# Designing a minibinder against an IS200/IS605 family transposase

The target is an IS200/IS605 family transposase from unclassified Candidatus Dependentiae.

Target sequence: MYSKLYYHVVWKTKNKEPNIKNEFKKDLYLYIGQIIKTKGWHLIAIGGIENHVHILVQIEPQNTVSDLVCKIKSNSSRFIKLNFDPNFAWQEGYGVLTIDRHSVKRIKNYILNQEEHHKINI

Starting binder sequence: MYEFKFKLGGYTLEFESDNERQIEEMEKKAKKKGKKKSKFSEDQLLEFLIELLDDFMDDDDDDD

Co-folded model of the target and the binder:
Amino acid sequence: MYSKLYYHVVWKTKNKEPNIKNEFKKDLYLYIGQIIKTKGWHLIAIGGIENHVHILVQIEPQNTVSDLVCKIKSNSSRFIKLNFDPNFAWQEGYGVLTIDRHSVKRIKNYILNQEEHHKINI
Amino acid sequence: MYEFKFKLGGYTLEFESDNERQIEEMEKKAKKKGKKKSKFSEDQLLEFLIELLDDFMDDDDDDD
Repeated sequence: MYSKLYYHVVWKTKNKEPNIKNEFKKDLYLYIGQIIKTKGWHLIAIGGIENHVHILVQIEPQNTVSDLVCKIKSNSSRFIKLNFDPNFAWQEGYGVLTIDRHSVKRIKNYILNQEEHHKINI
Repeated sequence: MYEFKFKLGGYTLEFESDNERQIEEMEKKAKKKGKKKSKFSEDQLLEFLIELLDDFMDDDDDDD
């Protein structure tokens, strides 16, 4: 019955600071996944390097990407500040691309290979 | 907060930023590359749109 909406969403750290350190990157990604799950959304993939995050997420038509990003940023920045880096901040804004269902697997692979992708394109 | 929304080939691309120049740059890139959409396979179109997302991740505070 419901339309399924798939979004590739990206956002970055404040001033592109490379402060998503490997020591807490997994914890951060798990925390973002928990935020998404708590809202009733479905996280398909998450990835990135030290200065940005990509997600592929399925949300309901009545929800907006703006609200999704706002919720993720506020809760995850608090999580990082309290547990790992009190100076951590996200940059305002985000990018989003609506994804057709047939492209989901390709985008998932792209997101999961972000570190390799950026090392090649340095 | 500034925003730009762009539709191409059944895809919707949207950017939000507090940096107006970044939004204007993304709009120019999207419109310039979008003029070639009739030449793209579906895979090429998707890669082009993903590249625009990656360009959004570029440092835009370094225009001098």

All structures and outcomes here are computed rather than measured, so they may not reflect real binding.

## The binder's second strand and second helix

The first mutant combines L to W at position 13, L to R at position 49 and D to M at position 54, and is predicted to be far worse than the starting design. Originally, binder L13 in the strand and L49 in the helix both rest against target L97, while binder D54 hydrogen bonds to target Y110. The mutant has no reliable placement on the target. Bulk and charge beside L97 are plausible problems, but no single mutation can be blamed.

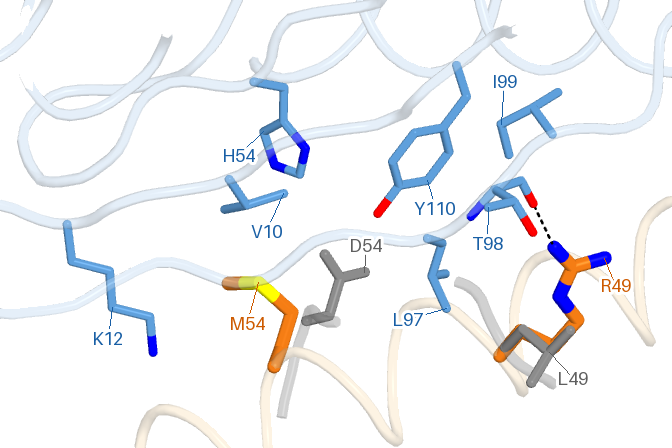
D to M at binder position 54 and L to R at 49, near target L97 and Y110, with old side chains gray, new ones orange and target residues blue. The close-ups each come from a single predicted structure, whose polar contacts are dashed; the description keeps to bonds found in a majority of the models.

For D to L at position 54, the predicted change in binding is a decrease. Leucine cannot reproduce the aspartate's hydrogen bond to target Y110, and the complex is again too uncertain to read. A purely hydrophobic side chain may suit this spot poorly.

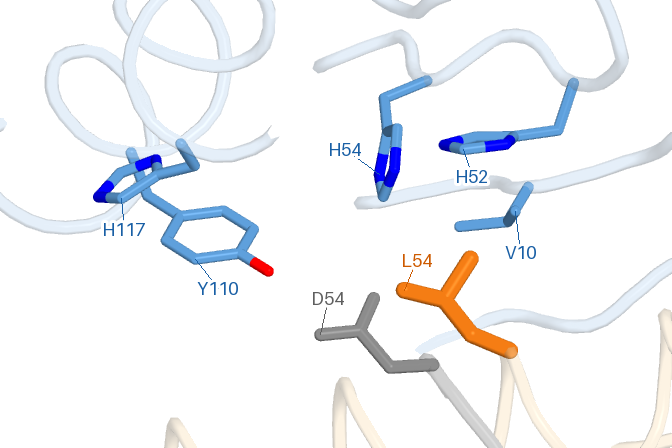
D to L at binder position 54, with target H52, H54 and Y110.

Binding after E to V at position 16 is predicted to be much stronger. The glutamate packs on target Y94, pairs with its backbone and makes a further hydrogen bond to it. Valine keeps the backbone pairing and packs on both Y94 and G93 of the target, while binder Y11 loses its hydrogen bond to target S103. Beta-branched residues favor strands, so valine probably steadies the pairing while offering a compact nonpolar surface. This mutant becomes the best design so far.

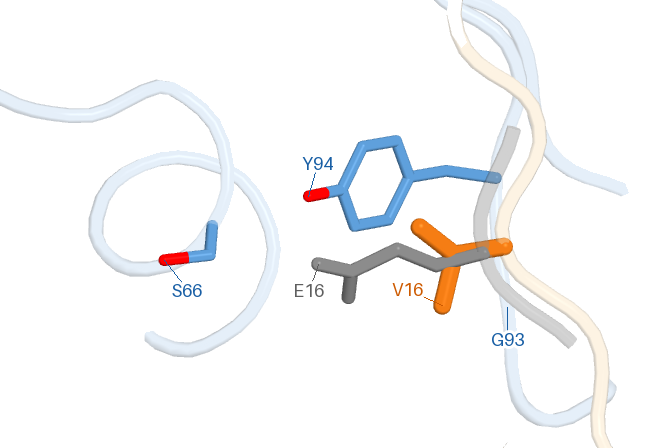
E to V at binder position 16, with target G93 and Y94.

D to K at position 54 is expected to leave the binder on par with the best design so far, and is not kept. Lysine only grazes target Y110, so the aspartate's hydrogen bond appears dispensable. Since either charge is tolerated and leucine is not, polarity may be what matters.

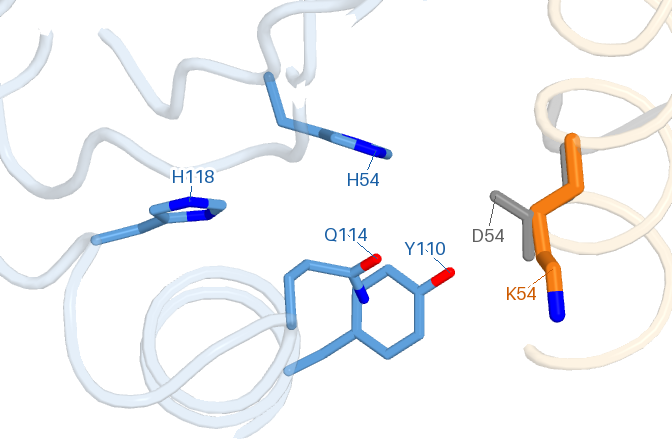
D to K at binder position 54, with target H54, Y110 and Q114.

The mutant with L to V at position 46, set against the best design so far, is a weaker predicted binder. This helix leucine packs on target R106 and I107, whereas valine merely brushes them and S103. Binder Y11 also loses its packing on target L97, and binder T12 loses a backbone hydrogen bond to target T98. Valine seems too short for the space, so leucine stays.

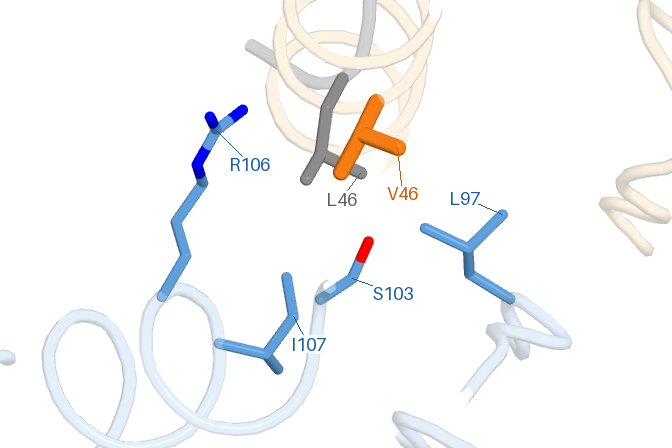
L to V at binder position 46, with target S103, R106 and I107.

D to A at position 58 is predicted to leave binding unchanged. Both residues hydrogen bond to target K16 through the backbone, which likely explains why the side chain matters little. Binder D59 gains packing on K16 without evident benefit, and the mutation is set aside.

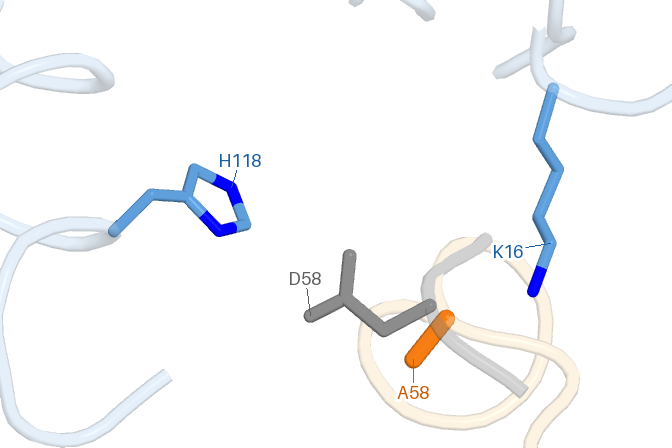
D to A at binder position 58, with target K16 and H118.

## The strand facing target V96 and L97

E to P at position 14 gives a far worse prediction than the best design so far. Binder E14 pairs backbone to backbone with target V96 and packs against it, but the mutant finds no dependable pose. Proline has no amide hydrogen to donate and fits poorly within a strand, so it probably disrupts the pairing between the proteins.

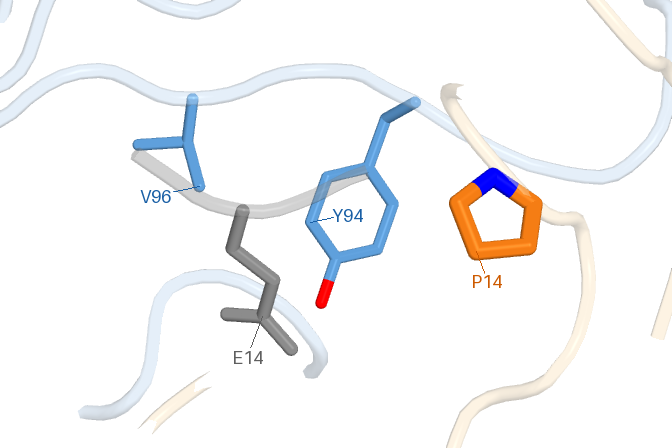
E to P at binder position 14, laid onto the earlier design's pose, with target Y94 and V96.

With L to R at position 13, the computed change in binding is a large decrease. The leucine lies against target L97, and with arginine the binder cannot be placed with confidence. A long, charged side chain is presumably hard to accommodate against this nonpolar surface.

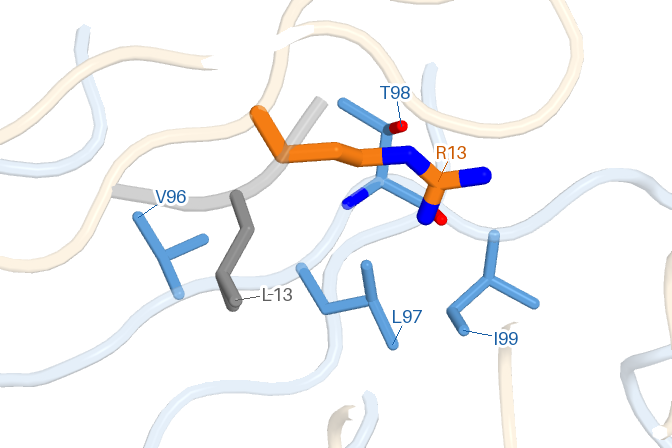
L to R at binder position 13, laid onto the earlier design's pose, with target V96, L97 and I99.

After L to F at position 13, modelled binding is much weaker. Phenylalanine still packs on target L97, and binder F56 even gains contact with target V10, so the contacts do not explain the drop. The position may need a modestly sized aliphatic side chain, with hydrophobicity alone being insufficient. None of these strand mutations is carried forward.

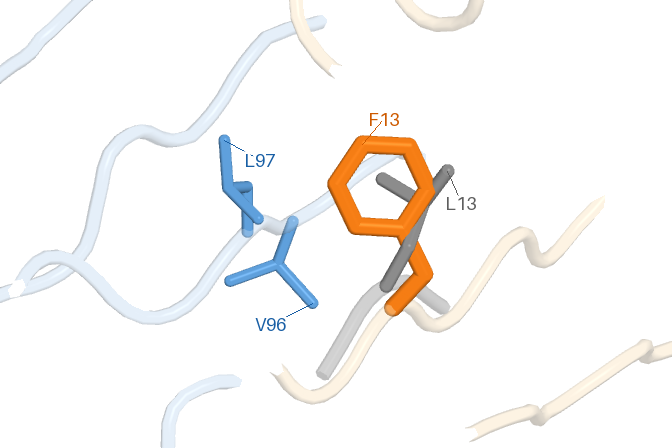
L to F at binder position 13, with target V96 and L97.

## The tail and the nonpolar core

D to L at position 59 is expected to make the binder superior to the best design so far. The aspartate, in the loop after the second helix, has only marginal contact with target K12 and K16. With leucine, this position forms a backbone hydrogen bond to K12, and binder D61 packs on target N15 and hydrogen bonds to its backbone. Removing one charge from a very acidic tail may help it settle against the target. The mutation joins V16 in the best design so far.

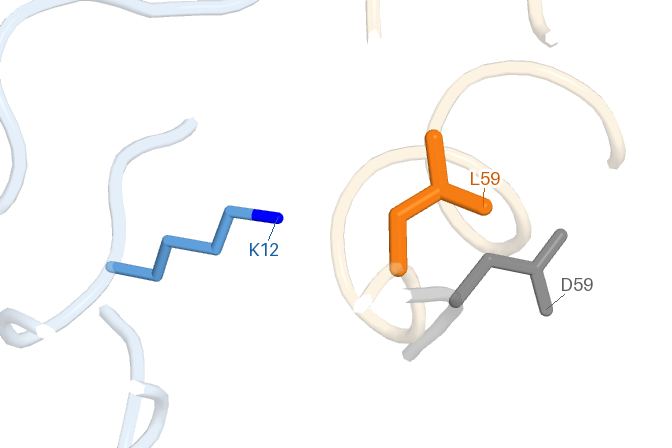
D to L at binder position 59, with target K12.

L to V at position 46, now made in this updated design, yields a weaker predicted binder. Valine packs on target R106 but loses the leucine's contact with I107. Binder Y11 regains its hydrogen bond to target S103, which does not compensate. The same outcome in two backgrounds suggests that leucine's reach matters, and it is retained.

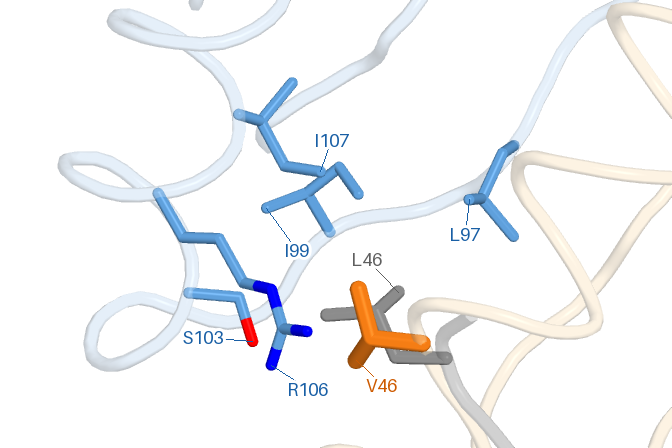
L to V at binder position 46, with target S103, R106 and I107.

L to D at position 49 is predicted to weaken binding. Aspartate still touches target L97, as leucine does, but puts a charge against a hydrocarbon side chain, which is probably costly. Binder Y11 gains contacts with target I99 and S103, and binder L53 with target V10. However, binder T12 loses a backbone hydrogen bond to target T98, and binder D43 loses its salt bridge to target R106. The mutant is dropped.

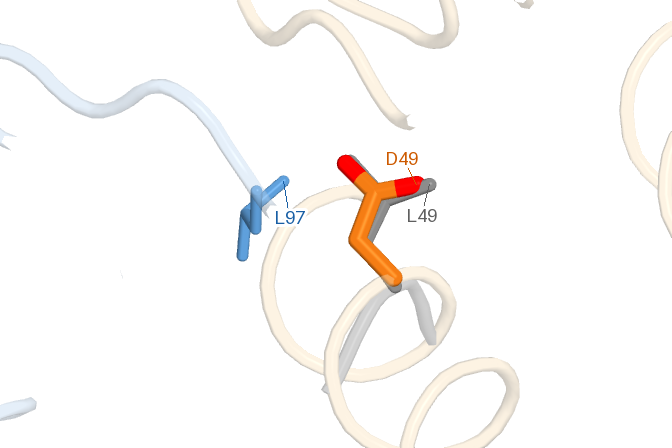
L to D at binder position 49, with target L97.

Together, L to I at position 13, E to D at position 47 and M to L at position 57 give a better prediction than the best design so far. Binder I13 keeps the packing on target L97. Binder D47 forms a salt bridge with target R106, which the glutamate by now hardly reaches. Binder L57 packs on target V10, W11 and H52 as methionine does, but exchanges K12 for H54, and binder L53 gains contact with V10. Better packing and charge pairing could both contribute, though their effects cannot be separated. All three mutations are carried forward.

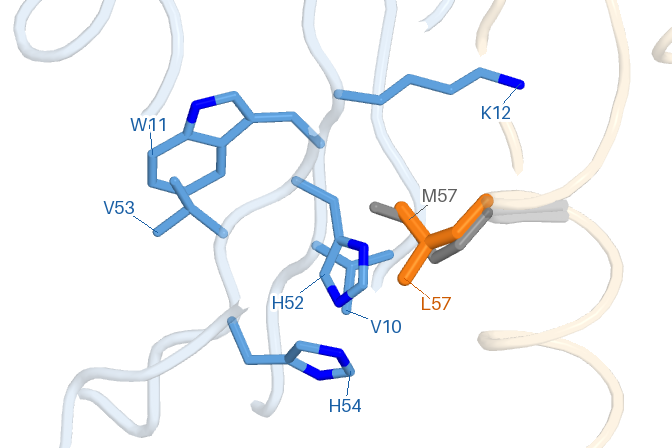
M to L at binder position 57, with target V10, W11, K12, H52 and H54.

## The helix facing target R106 and Y110

For D to T at position 43, no change in binding is predicted. The aspartate makes a salt bridge and a backbone hydrogen bond with target R106, while threonine scarcely touches it. Binder D47 may already supply enough negative charge for that arginine. The design keeps D43.

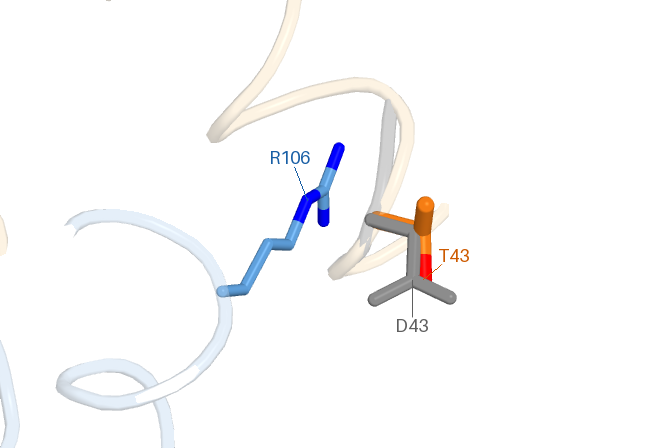
D to T at binder position 43, with target R106.

Binding after I to V at position 50 is computed to be about the same. Isoleucine packs on target I107 and Y110; valine keeps only Y110, while binder D43 gains packing on target R106. This position seems to tolerate shortening better than position 46, but the mutation is not adopted.

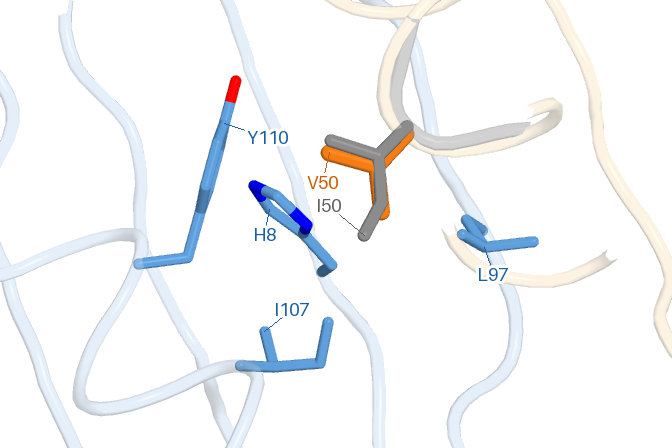
I to V at binder position 50, with target I107 and Y110.

E to N at position 42 leaves the binder level with the best design so far in predicted binding. Neither residue holds a lasting contact with the target, which fits the neutral result. A new hydrogen bond from binder Y11 to target D100 brings no clear gain, and E42 remains.

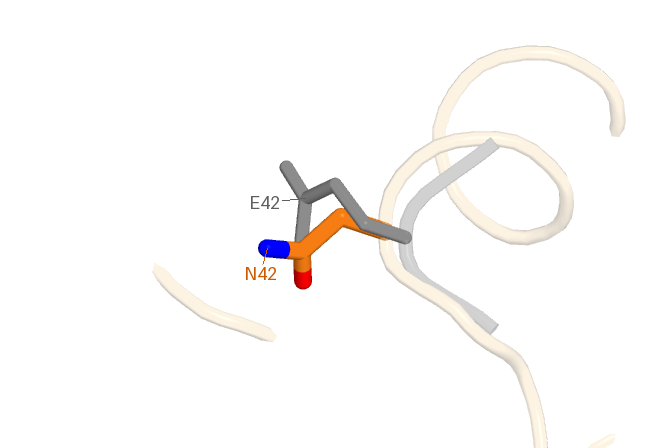
E to N at binder position 42, with no target residue close enough to be drawn.

The mutant with D to P at position 54 is a far weaker predicted binder than the best design so far, and is discarded. Where aspartate hydrogen bonds to target Y110, proline leaves no trustworthy pose. Lysine shows that this bond can be spared, so the likelier cause is distortion of the helix carrying binder L53, F56 and L57.

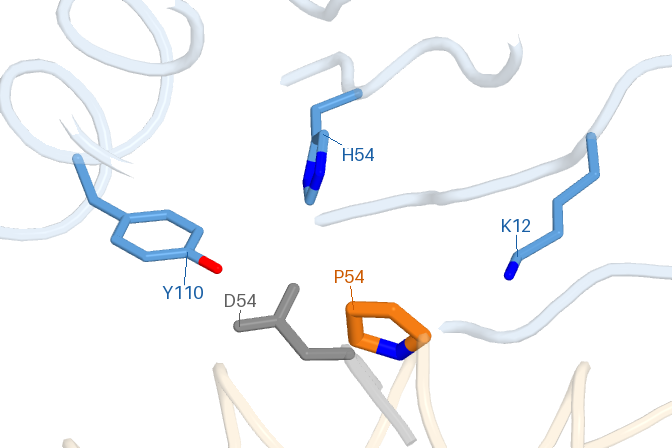
D to P at binder position 54, with target K12, H54 and Y110.

## The contacts around target Y94 and K16

Combining F to L at position 15, V to H at position 16 and D to N at position 60 is predicted to weaken binding. Binder F15 packs on target G95, whereas leucine only skims G95 and Y94. Binder H16 keeps the backbone pairing and packing with target Y94 and adds a hydrogen bond, but lacks valine's contact with G93. At binder position 60, a salt bridge to target K16 becomes a hydrogen bond.

Elsewhere, binder M1 and E14 gain packing on target G93 and V96 respectively, binder I13 loses its packing on target L97, and binder S17 and Q22 lose hydrogen bonds to target Q91. The strand may sit less well, but no single mutation is isolated, and none is kept.

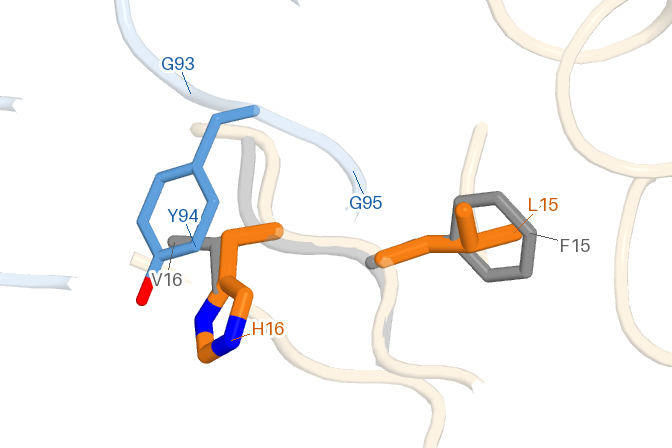
V to H at binder position 16 and F to L at 15, with target G93, Y94 and G95.

## What this target wants from a binder

The best design overall carries I13, V16, D47, L57 and L59. It is predicted to bind far better than the starting design, with a confidently modelled interface.

Final binder sequence: MYEFKFKLGGYTIEFVSDNERQIEEMEKKAKKKGKKKSKFSEDQLLDFLIELLDDFLDLDDDDD

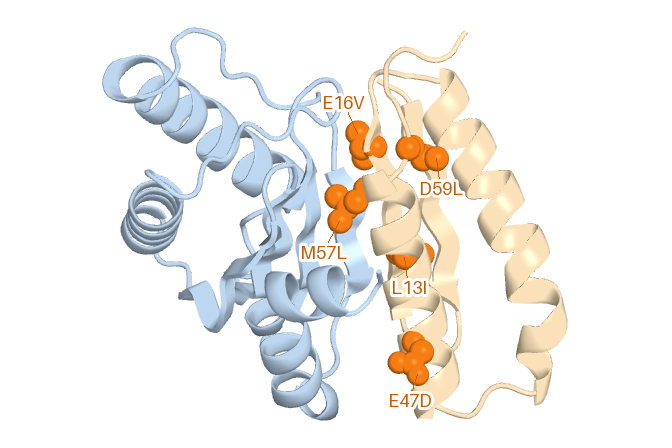
The whole final complex, with the target pale blue, the binder pale orange and side chains that differ from the start as orange spheres.

The predictions favor an unbroken strand in which binder positions 12, 14 and 16 pair with the backbone of target T98, V96 and Y94. Valine at 16 gives the largest predicted gain from a single mutation. Position 13 suits leucine or isoleucine against target L97, while arginine and phenylalanine fare badly.

They also favor a nonpolar helix face. Binder L46 should be long enough to reach target I107, and position 49 should stay hydrophobic beside target L97, while 50 accepts isoleucine or valine. Binder L53, F56 and L57 cover the surface around target V10 and G95, although none is tested alone.

The polar edges appear more forgiving. Binder positions 42, 43 and 58 each tolerate losing their charge, though an acidic residue remains near target R106 throughout. Position 54 accepts aspartate or lysine better than leucine, and leucine is preferred to aspartate at 59. Above all, the predictions argue against proline in the pairing strand or the contact helix, and against charge or excess bulk beside target L97.